Editing a minibinder against a thiamine-binding protein

The target was the thiamine-binding protein domain-containing protein from Rhizoclosmatium globosum.

Target sequence: MLTVADFTLSPMGVGPSVSSYIALVKQVLDTQCPLLKVEYTMHSNGTNLTGEWDAVLEVVKQCRDVVHVQGGVARVGCSVSMWTSE

Starting binder: GKKILIEIPEEDAPYQPPDENGNYKGASNRVEVEDLKSDEDLERVRQELRKRLKNYSEKKQKKAIDQVISVLERLSGFDYLEVRIPLN

Modelled complex:
């Protein structure tokens, strides 16, 4: 099922600059989106994704994971909108 | 605990004015859930959505509910999650 999603991460209690966790997210998008056949566009308020439903959700999950694990951010929030063509 | 907000826009629902106390009835597909911890909590969300979407076809209800549950299961790691899925 073809899906368009837009998501925004909200790291909570972060001391480091915004640019540090954004770079981690971009690394995930650059490596994982081609493998999962997802297209992405980072923009000023979040990231747009296009792909299959399960693949889109996996990308969002991995972006959360990289901020939590590599970024050392204990709590991560998210706002996500998802649209399907079916 | 975790706070999860689920919003399914009502594209086909007619406008209903608020009652004499200023309360909207039957118009909102917003479900607020705290501390989703178990399959029983997910079943509670599923039943709540069935109640709020009872005026839609069974096909639209099933699709919307399955999509919300799928998102909640896959994105359960977030400490705060707001999900918006329009009905198609």
């Amino acid at each position: 099922m073809l899906t368009v999603a837009d998501f925004t991460l909200s790291p909570m209690g972060v001391g480091p600059s915004v640019s540090s966790y954004i770079a981690l997210v971009k690394q995930v998008l650059d490596t994982q989106c081609p493998l999962l056949k997802v297209e992405y566009t980072m923009h000023s308020n979040g990231t747009n994704l296009t792909g299959e439903w399960d693949a889109v959700l996996e990308v969002v999950k991995q972006c959360r994971d990289v901020v939590h694990v590599q970024g050392g951010v204990a709590r991560v929030g998210c706002s996500v909108s998802m649209w399907t063509s079916e | 605990g975790k706070k999860i907000l689920i919003e399914i826009p009502e594209e086909d629902a007619p406008y209903q004015p608020p009652d004499e106390n200023g309360n909207y009835k039957g118009a909102s597909n917003r479900v607020e859930v705290e501390d989703l911890k178990s399959d029983e909590d997910l079943e509670r969300v599923r039943q709540e959505l069935r109640k709020r979407l009872k005026n839609y076809s069974e096909k639209k209800q099933k699709k919307a509910i399955d999509q919300v549950i799928s998102v909640l299961e896959r994105l359960s790691g977030f400490d705060y999650l707001e999900v918006r899925i329009p009905l198609n």

All structures and effects described here were computed, and none was measured in an experiment.

The first variant made the edits L75P/F78G/E82R/V83A in the starting binder, the initial template. Binder L75 and F78 had covered a patch including target L57 and V60, while binder E82 and V83 lay along the target strand at C78 to V80. The set was expected to reduce affinity greatly. The variant could not be placed reliably, so its contacts were unknown, but the loss of so much nonpolar surface was a plausible cause.

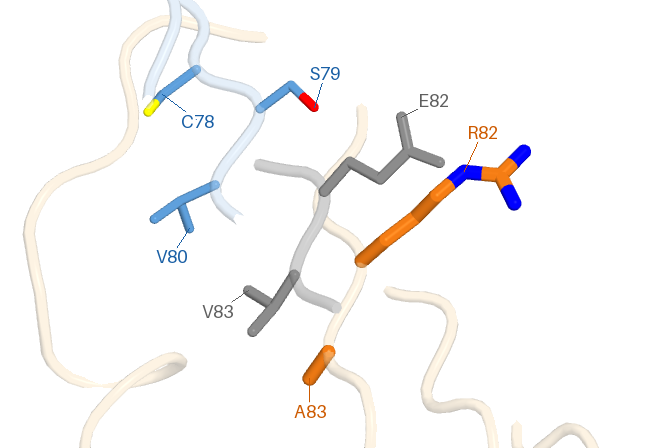
E82R and V83A are overlaid on the template's pose near target C78, S79 and V80, with old side chains gray, new ones orange and target residues blue. Each close-up shows one of several predicted models, with close polar atoms joined by dashes; the description keeps to bonds found in a majority of the models.

In R74H/L75S, the arginine had formed salt bridges with target D54 and E58, and the leucine had rested against target L57, V60 and K61. Predicted affinity fell, and the template was kept. Binder H74 touched only target L57, and binder S75 made no lasting contact. A small polar serine probably left the leucine's patch uncovered, although the two edits were not separated.

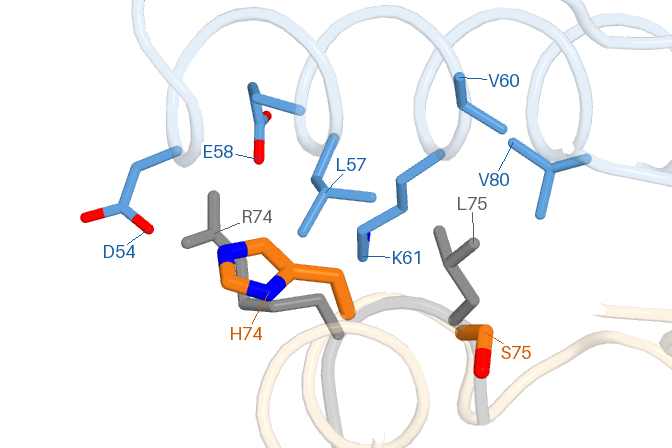
R74H and L75S are shown with target D54, L57, E58, V60 and K61.

Next came S70P/L75G/L81I/R84N. The serine had hydrogen-bonded to target W53, the leucines had touched the target's helix and C78 respectively, and the arginine had paired backbones with target V80 and M82. A large reduction in affinity was expected, and no dependable complex emerged. Proline lacks the amide hydrogen that a helix uses, so it may have distorted the binder while glycine removed a contact.

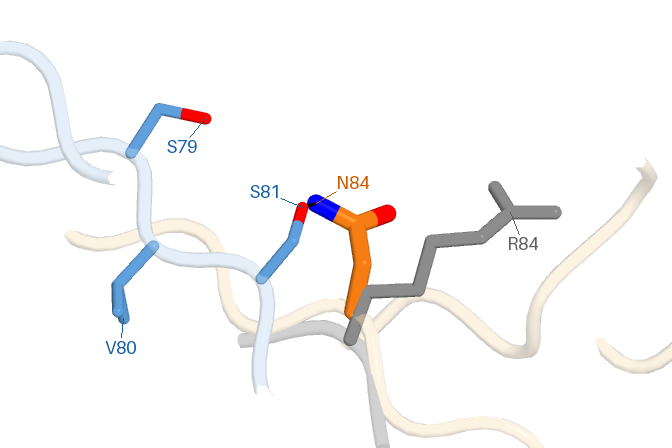
R84N is shown beside target S79, V80 and S81.

P17V/D35G changed two loop residues that had no regular contact with the target. The pair was expected to enhance affinity and was carried into the template. Neither new residue engaged the target, so the contacts did not explain the gain.

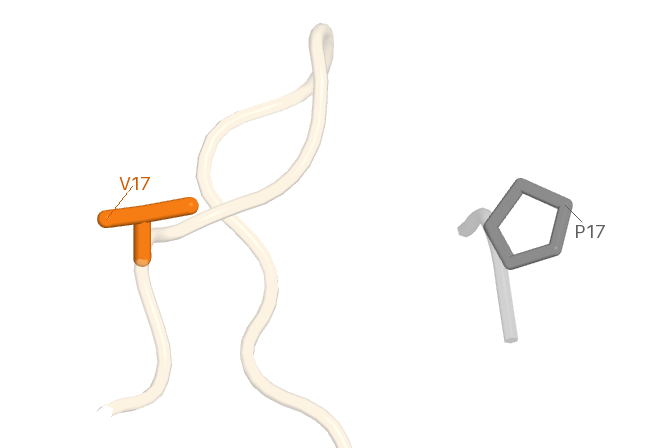
P17V is shown with the old binder overlaid on the new pose and no target residue near enough to draw.

Q67M/V71F/D79S/V83L replaced two helix residues lying against target W53, an aspartate bonded to the backbone of target V76, and a valine touching target V80. Expected affinity dropped sharply. Binder F71 left target W53 and reached V80 and M82, while binder L83 also moved to target M82. Binder S79 kept the backbone pairing but lost the aspartate's additional hydrogen bond. That loss, or crowding by the larger side chains, may have been responsible.

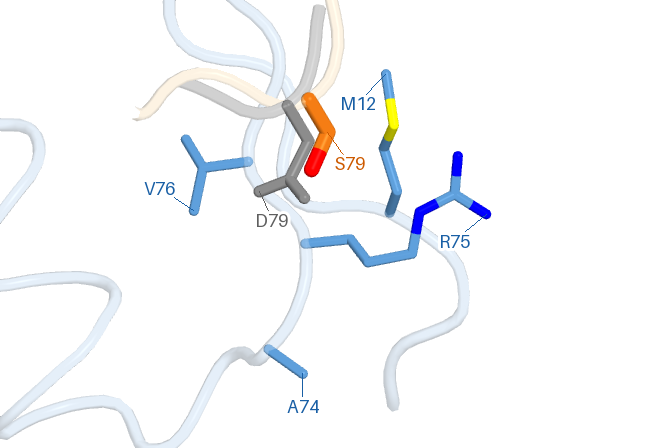
D79S is shown among target M12, A74, R75 and V76.

Of the residues changed by E7Y/Y15F/S28V/R74V, only the arginine had engaged the target, bonding to its D54 and leaning on its L57. An enhancement of affinity was expected, and this variant became the template. Binder V74 lay against target L57 and K61, and binder I85 gained a contact with target W53. The salt bridge thus seemed dispensable when a compact nonpolar group took its place, though any of the four edits could have supplied the gain.

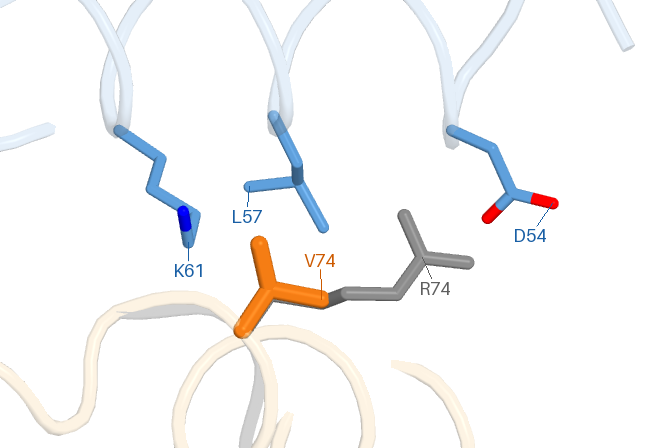
R74V is shown with target D54, L57 and K61.

N21K/A27R/V74E/Y80F altered that valine, two loop residues outside the interface, and a tyrosine whose backbone paired with target C78. The variant was expected to reduce affinity. Binder F80 preserved the pairing, but binder E74 lost contact with target K61 despite their opposite charges. Glutamate may have been poorly suited to a site near the acidic target residues D54 and E58.

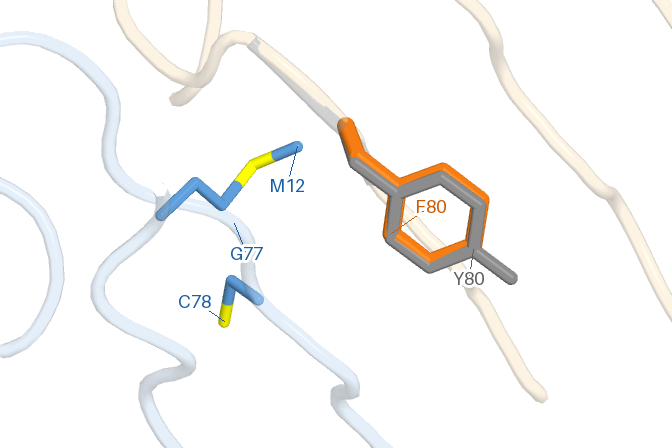
Y80F is shown near target M12, G77 and C78.

In G1V/G77A, the first glycine had made no steady contact, whereas the second had hydrogen-bonded through its backbone to target R64. Modelled affinity was much reduced. Binder A77 still touched that arginine, but the hydrogen bond was gone. Glycine permits backbone angles that alanine disfavors, and the loop probably needed them, though an effect of the terminal edit could not be excluded.

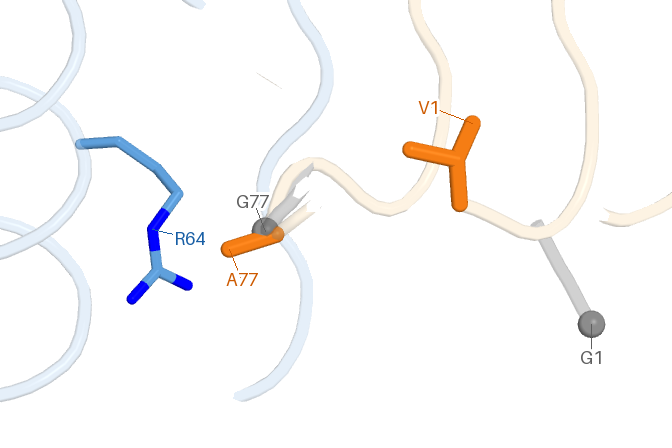
G77A and G1V are shown, along with target R64.

S70N/L81N exchanged the serine bonded to target W53 and the leucine resting on target C78. Together they were expected to reduce affinity markedly. Binder N70 kept the hydrogen bond, but binder N81 only grazed target C78, and binder F78 slipped off target V60 and G77. A polar amide at a nonpolar site may have loosened the neighboring packing.

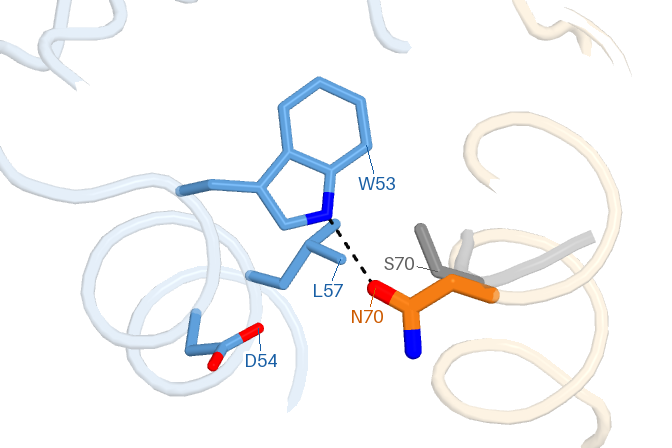
S70N is shown beside target W53, D54 and L57.

Q67M/V71T/Y80E/R84T involved two residues touching target W53 and two whose backbones paired with the target strand. The prediction was a steep loss of affinity. The pairing survived and binder M67 added contacts with target M1 and T84, but binder T71 and I85 no longer reached target W53. Poorer coverage of the tryptophan offered one explanation, and an intact backbone pairing was evidently not enough.

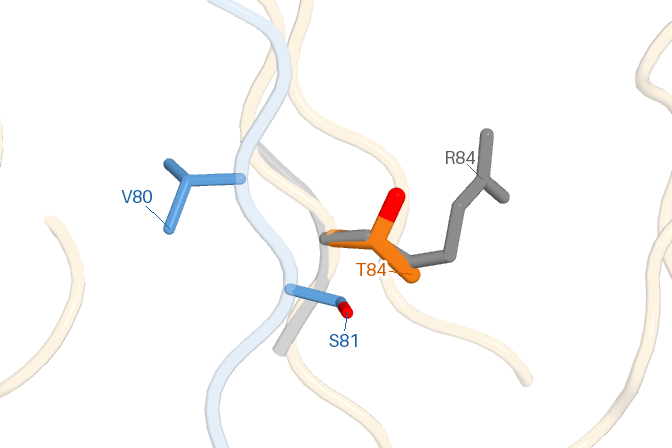
R84T is shown with target V80 and S81.

Before the edits L75Q/I85W, the leucine had touched target L57, V60 and K61, and the isoleucine target W53. This pair was expected to reduce affinity substantially. Binder Q75 hydrogen-bonded to the backbone of target L57, and binder W85 lay against target M82. The new bond may not have repaid the cost of stripping water from an amide, and the bulky tryptophan could also have contributed.

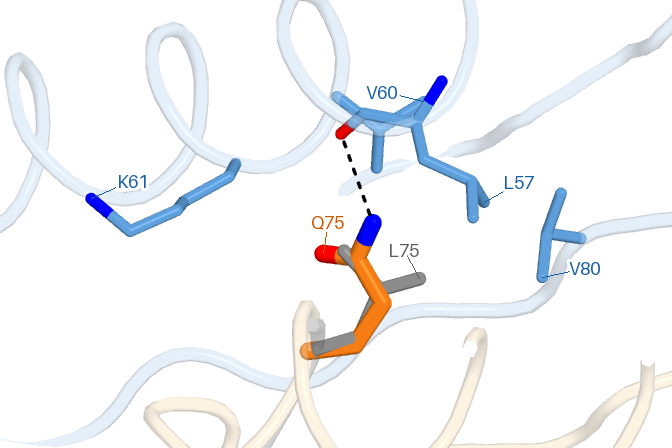
L75Q is shown among target L57, V60, K61 and V80.

L75F/L81F/R84L/P86A enlarged the leucines facing the target's helix and C78, and replaced residues touching target S81 and W83. Affinity was predicted to fall far below the template's. The edited positions kept their partners, but the unedited binder F78 lost target L9, V60 and V76. The two added rings probably crowded it out of its pocket.

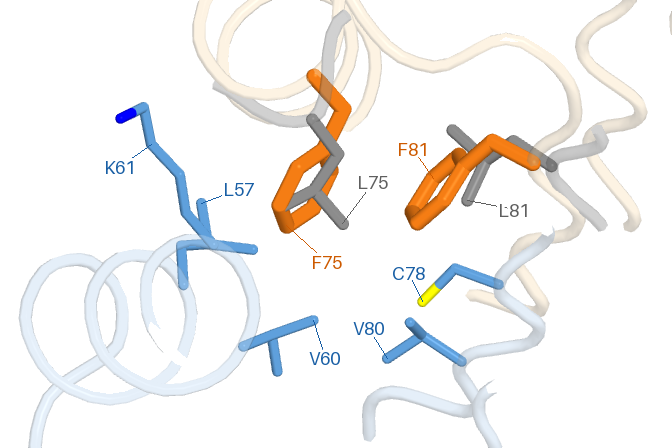
L75F and L81F are shown with target L57, V60, K61, C78 and V80.

With Q67E/D79S/Y80V/L81E, the old glutamine had touched target W53, the aspartate had formed a salt bridge with target R75, and the other two had met target C78. A severe reduction in affinity was expected. The binding arrangement was too uncertain to read, but placing charges against nonpolar surface while removing a salt bridge was a likely cause.

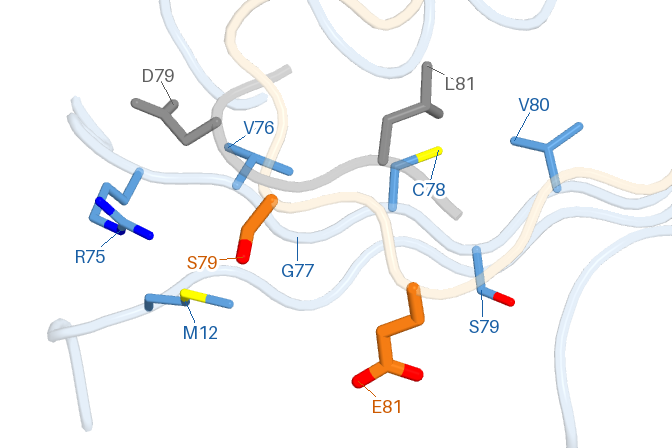
D79S and L81E are shown near target M12 and the stretch from R75 to V80.

Q67L/F78L changed the glutamine on target W53 and the phenylalanine seated among target L9, V60, R64 and V76 to C78. Computed affinity declined steeply. Binder L67 kept target W53 and added M1, whereas binder L78 no longer touched target L9 or V60. Leucine seemed too short to fill the pocket, although its effect was not isolated.

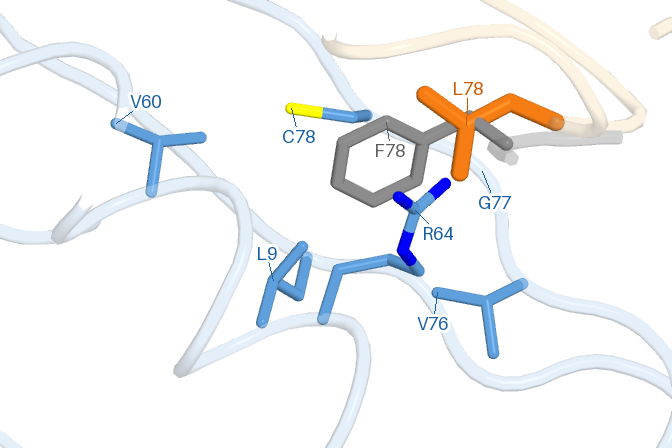
F78L is shown among target L9, V60, R64, V76, G77 and C78.

L75V/D79K/L81I/R84F replaced the leucines on the target's helix and C78, the aspartate paired with target R75, and the arginine over target S81. These edits were expected to reduce affinity greatly, and the variant had no trustworthy placement. Lysine may have been repelled by target R75, and the beta-branched side chains may have fitted less well than leucine.

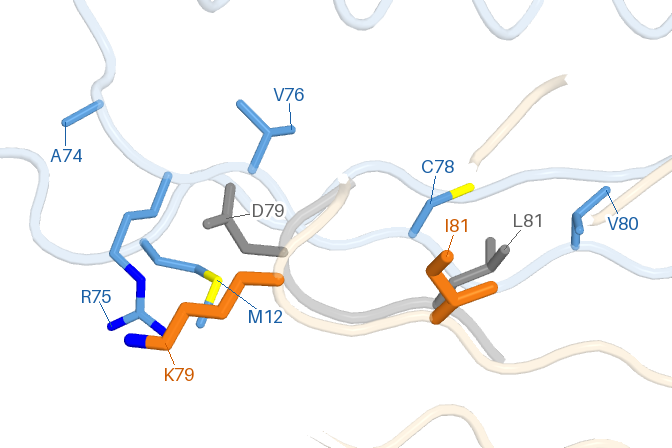
D79K and L81I are overlaid on the template's pose near target M12, R75, V76, C78 and V80.

In P9L/A27V/N29G/S70T, only the serine had been in steady contact, through its hydrogen bond to target W53. The variant was expected to enhance affinity and was adopted as the template. Binder T70 lost that bond but nestled against target W53 and L57. Elsewhere, the backbone of binder P14 bonded to target S81, and binder F15 reached target V4 and S81. Threonine's extra methyl group, a resettled loop, or both could have accounted for the gain.

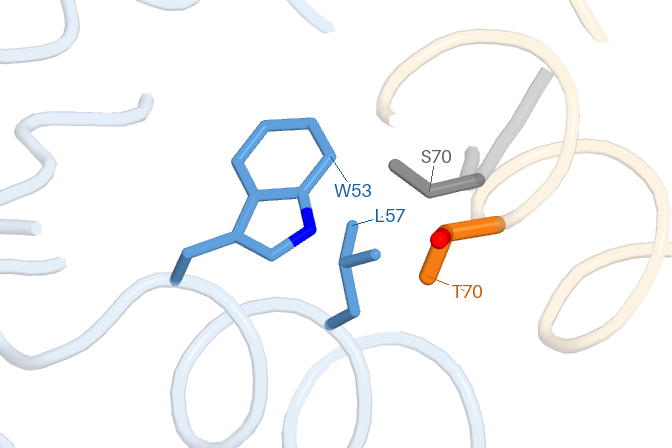
S70T is shown with target W53 and L57.

E82V/R84M/I85V/P86L rewrote the binder strand running along target C78 to W83, where the arginine had by now formed hydrogen bonds to target S79 and S81. Reduced affinity was expected, so the template stayed. The backbone pairing held, but binder M84 lacked the bonds to the serines, and binder P14 lost its bond to target S81. This face of the target strand may have preferred a polar partner.

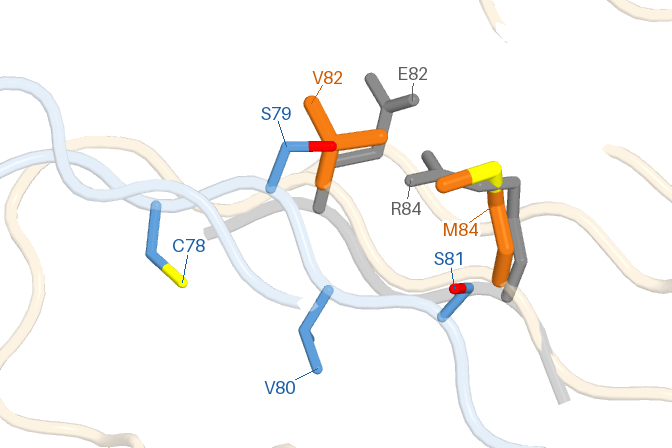
R84M and E82V are shown beside target C78, S79, V80 and S81.

The best design combined P17V/D35G, E7Y/Y15F/S28V/R74V and P9L/A27V/N29G/S70T, which together were expected to enhance affinity greatly over the starting binder.

Final binder: GKKILIYILEEDAPFQVPDENGNYKGVVGRVEVEGLKSDEDLERVRQELRKRLKNYSEKKQKKAIDQVITVLEVLSGFDYLEVRIPLN

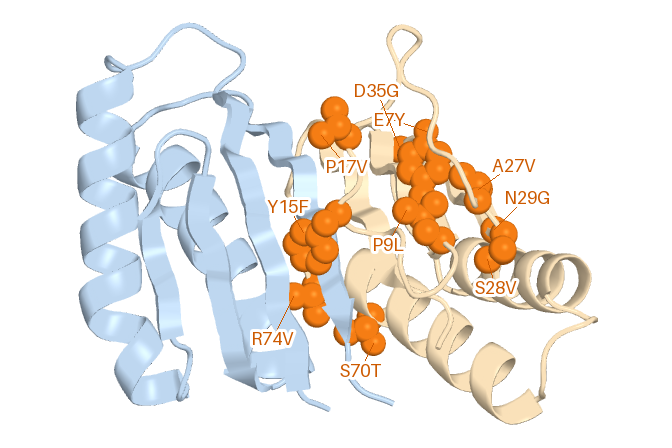
The whole final complex is shown with the target pale blue, the binder pale orange and side chains that differ from the start as orange spheres.

The predictions favored a binder that paired its backbone with the target from V76 to M82 and covered the adjacent target helix with closely fitting nonpolar side chains. Because edits always came in groups, the preference at each position remained an inference. At the center, binder F78 supplied a ring long enough to reach target L9 and V60, flanked by leucines at binder positions 75 and 81. Binder G77 offered its backbone to target R64, and binder D79 put an acid beside target R75.

Along the binder helix, the predictions favored compact side chains, T70, V71 and V74, over target W53, L57 and K61, with glutamine retained at position 67. On the target strand they favored a hydrogen-bonding partner for S79 and S81, provided by binder R84, with binder F15 lying alongside. They disfavored variants that shrank binder F78, enlarged its neighbors, replaced binder G77 or D79, put polar groups at binder positions 71, 75 or 81, or brought proline or an acid into the contacting face of the binder helix. Every predicted gain left binder residues 75 to 88 unchanged and came from edits at the edge of the interface or outside it.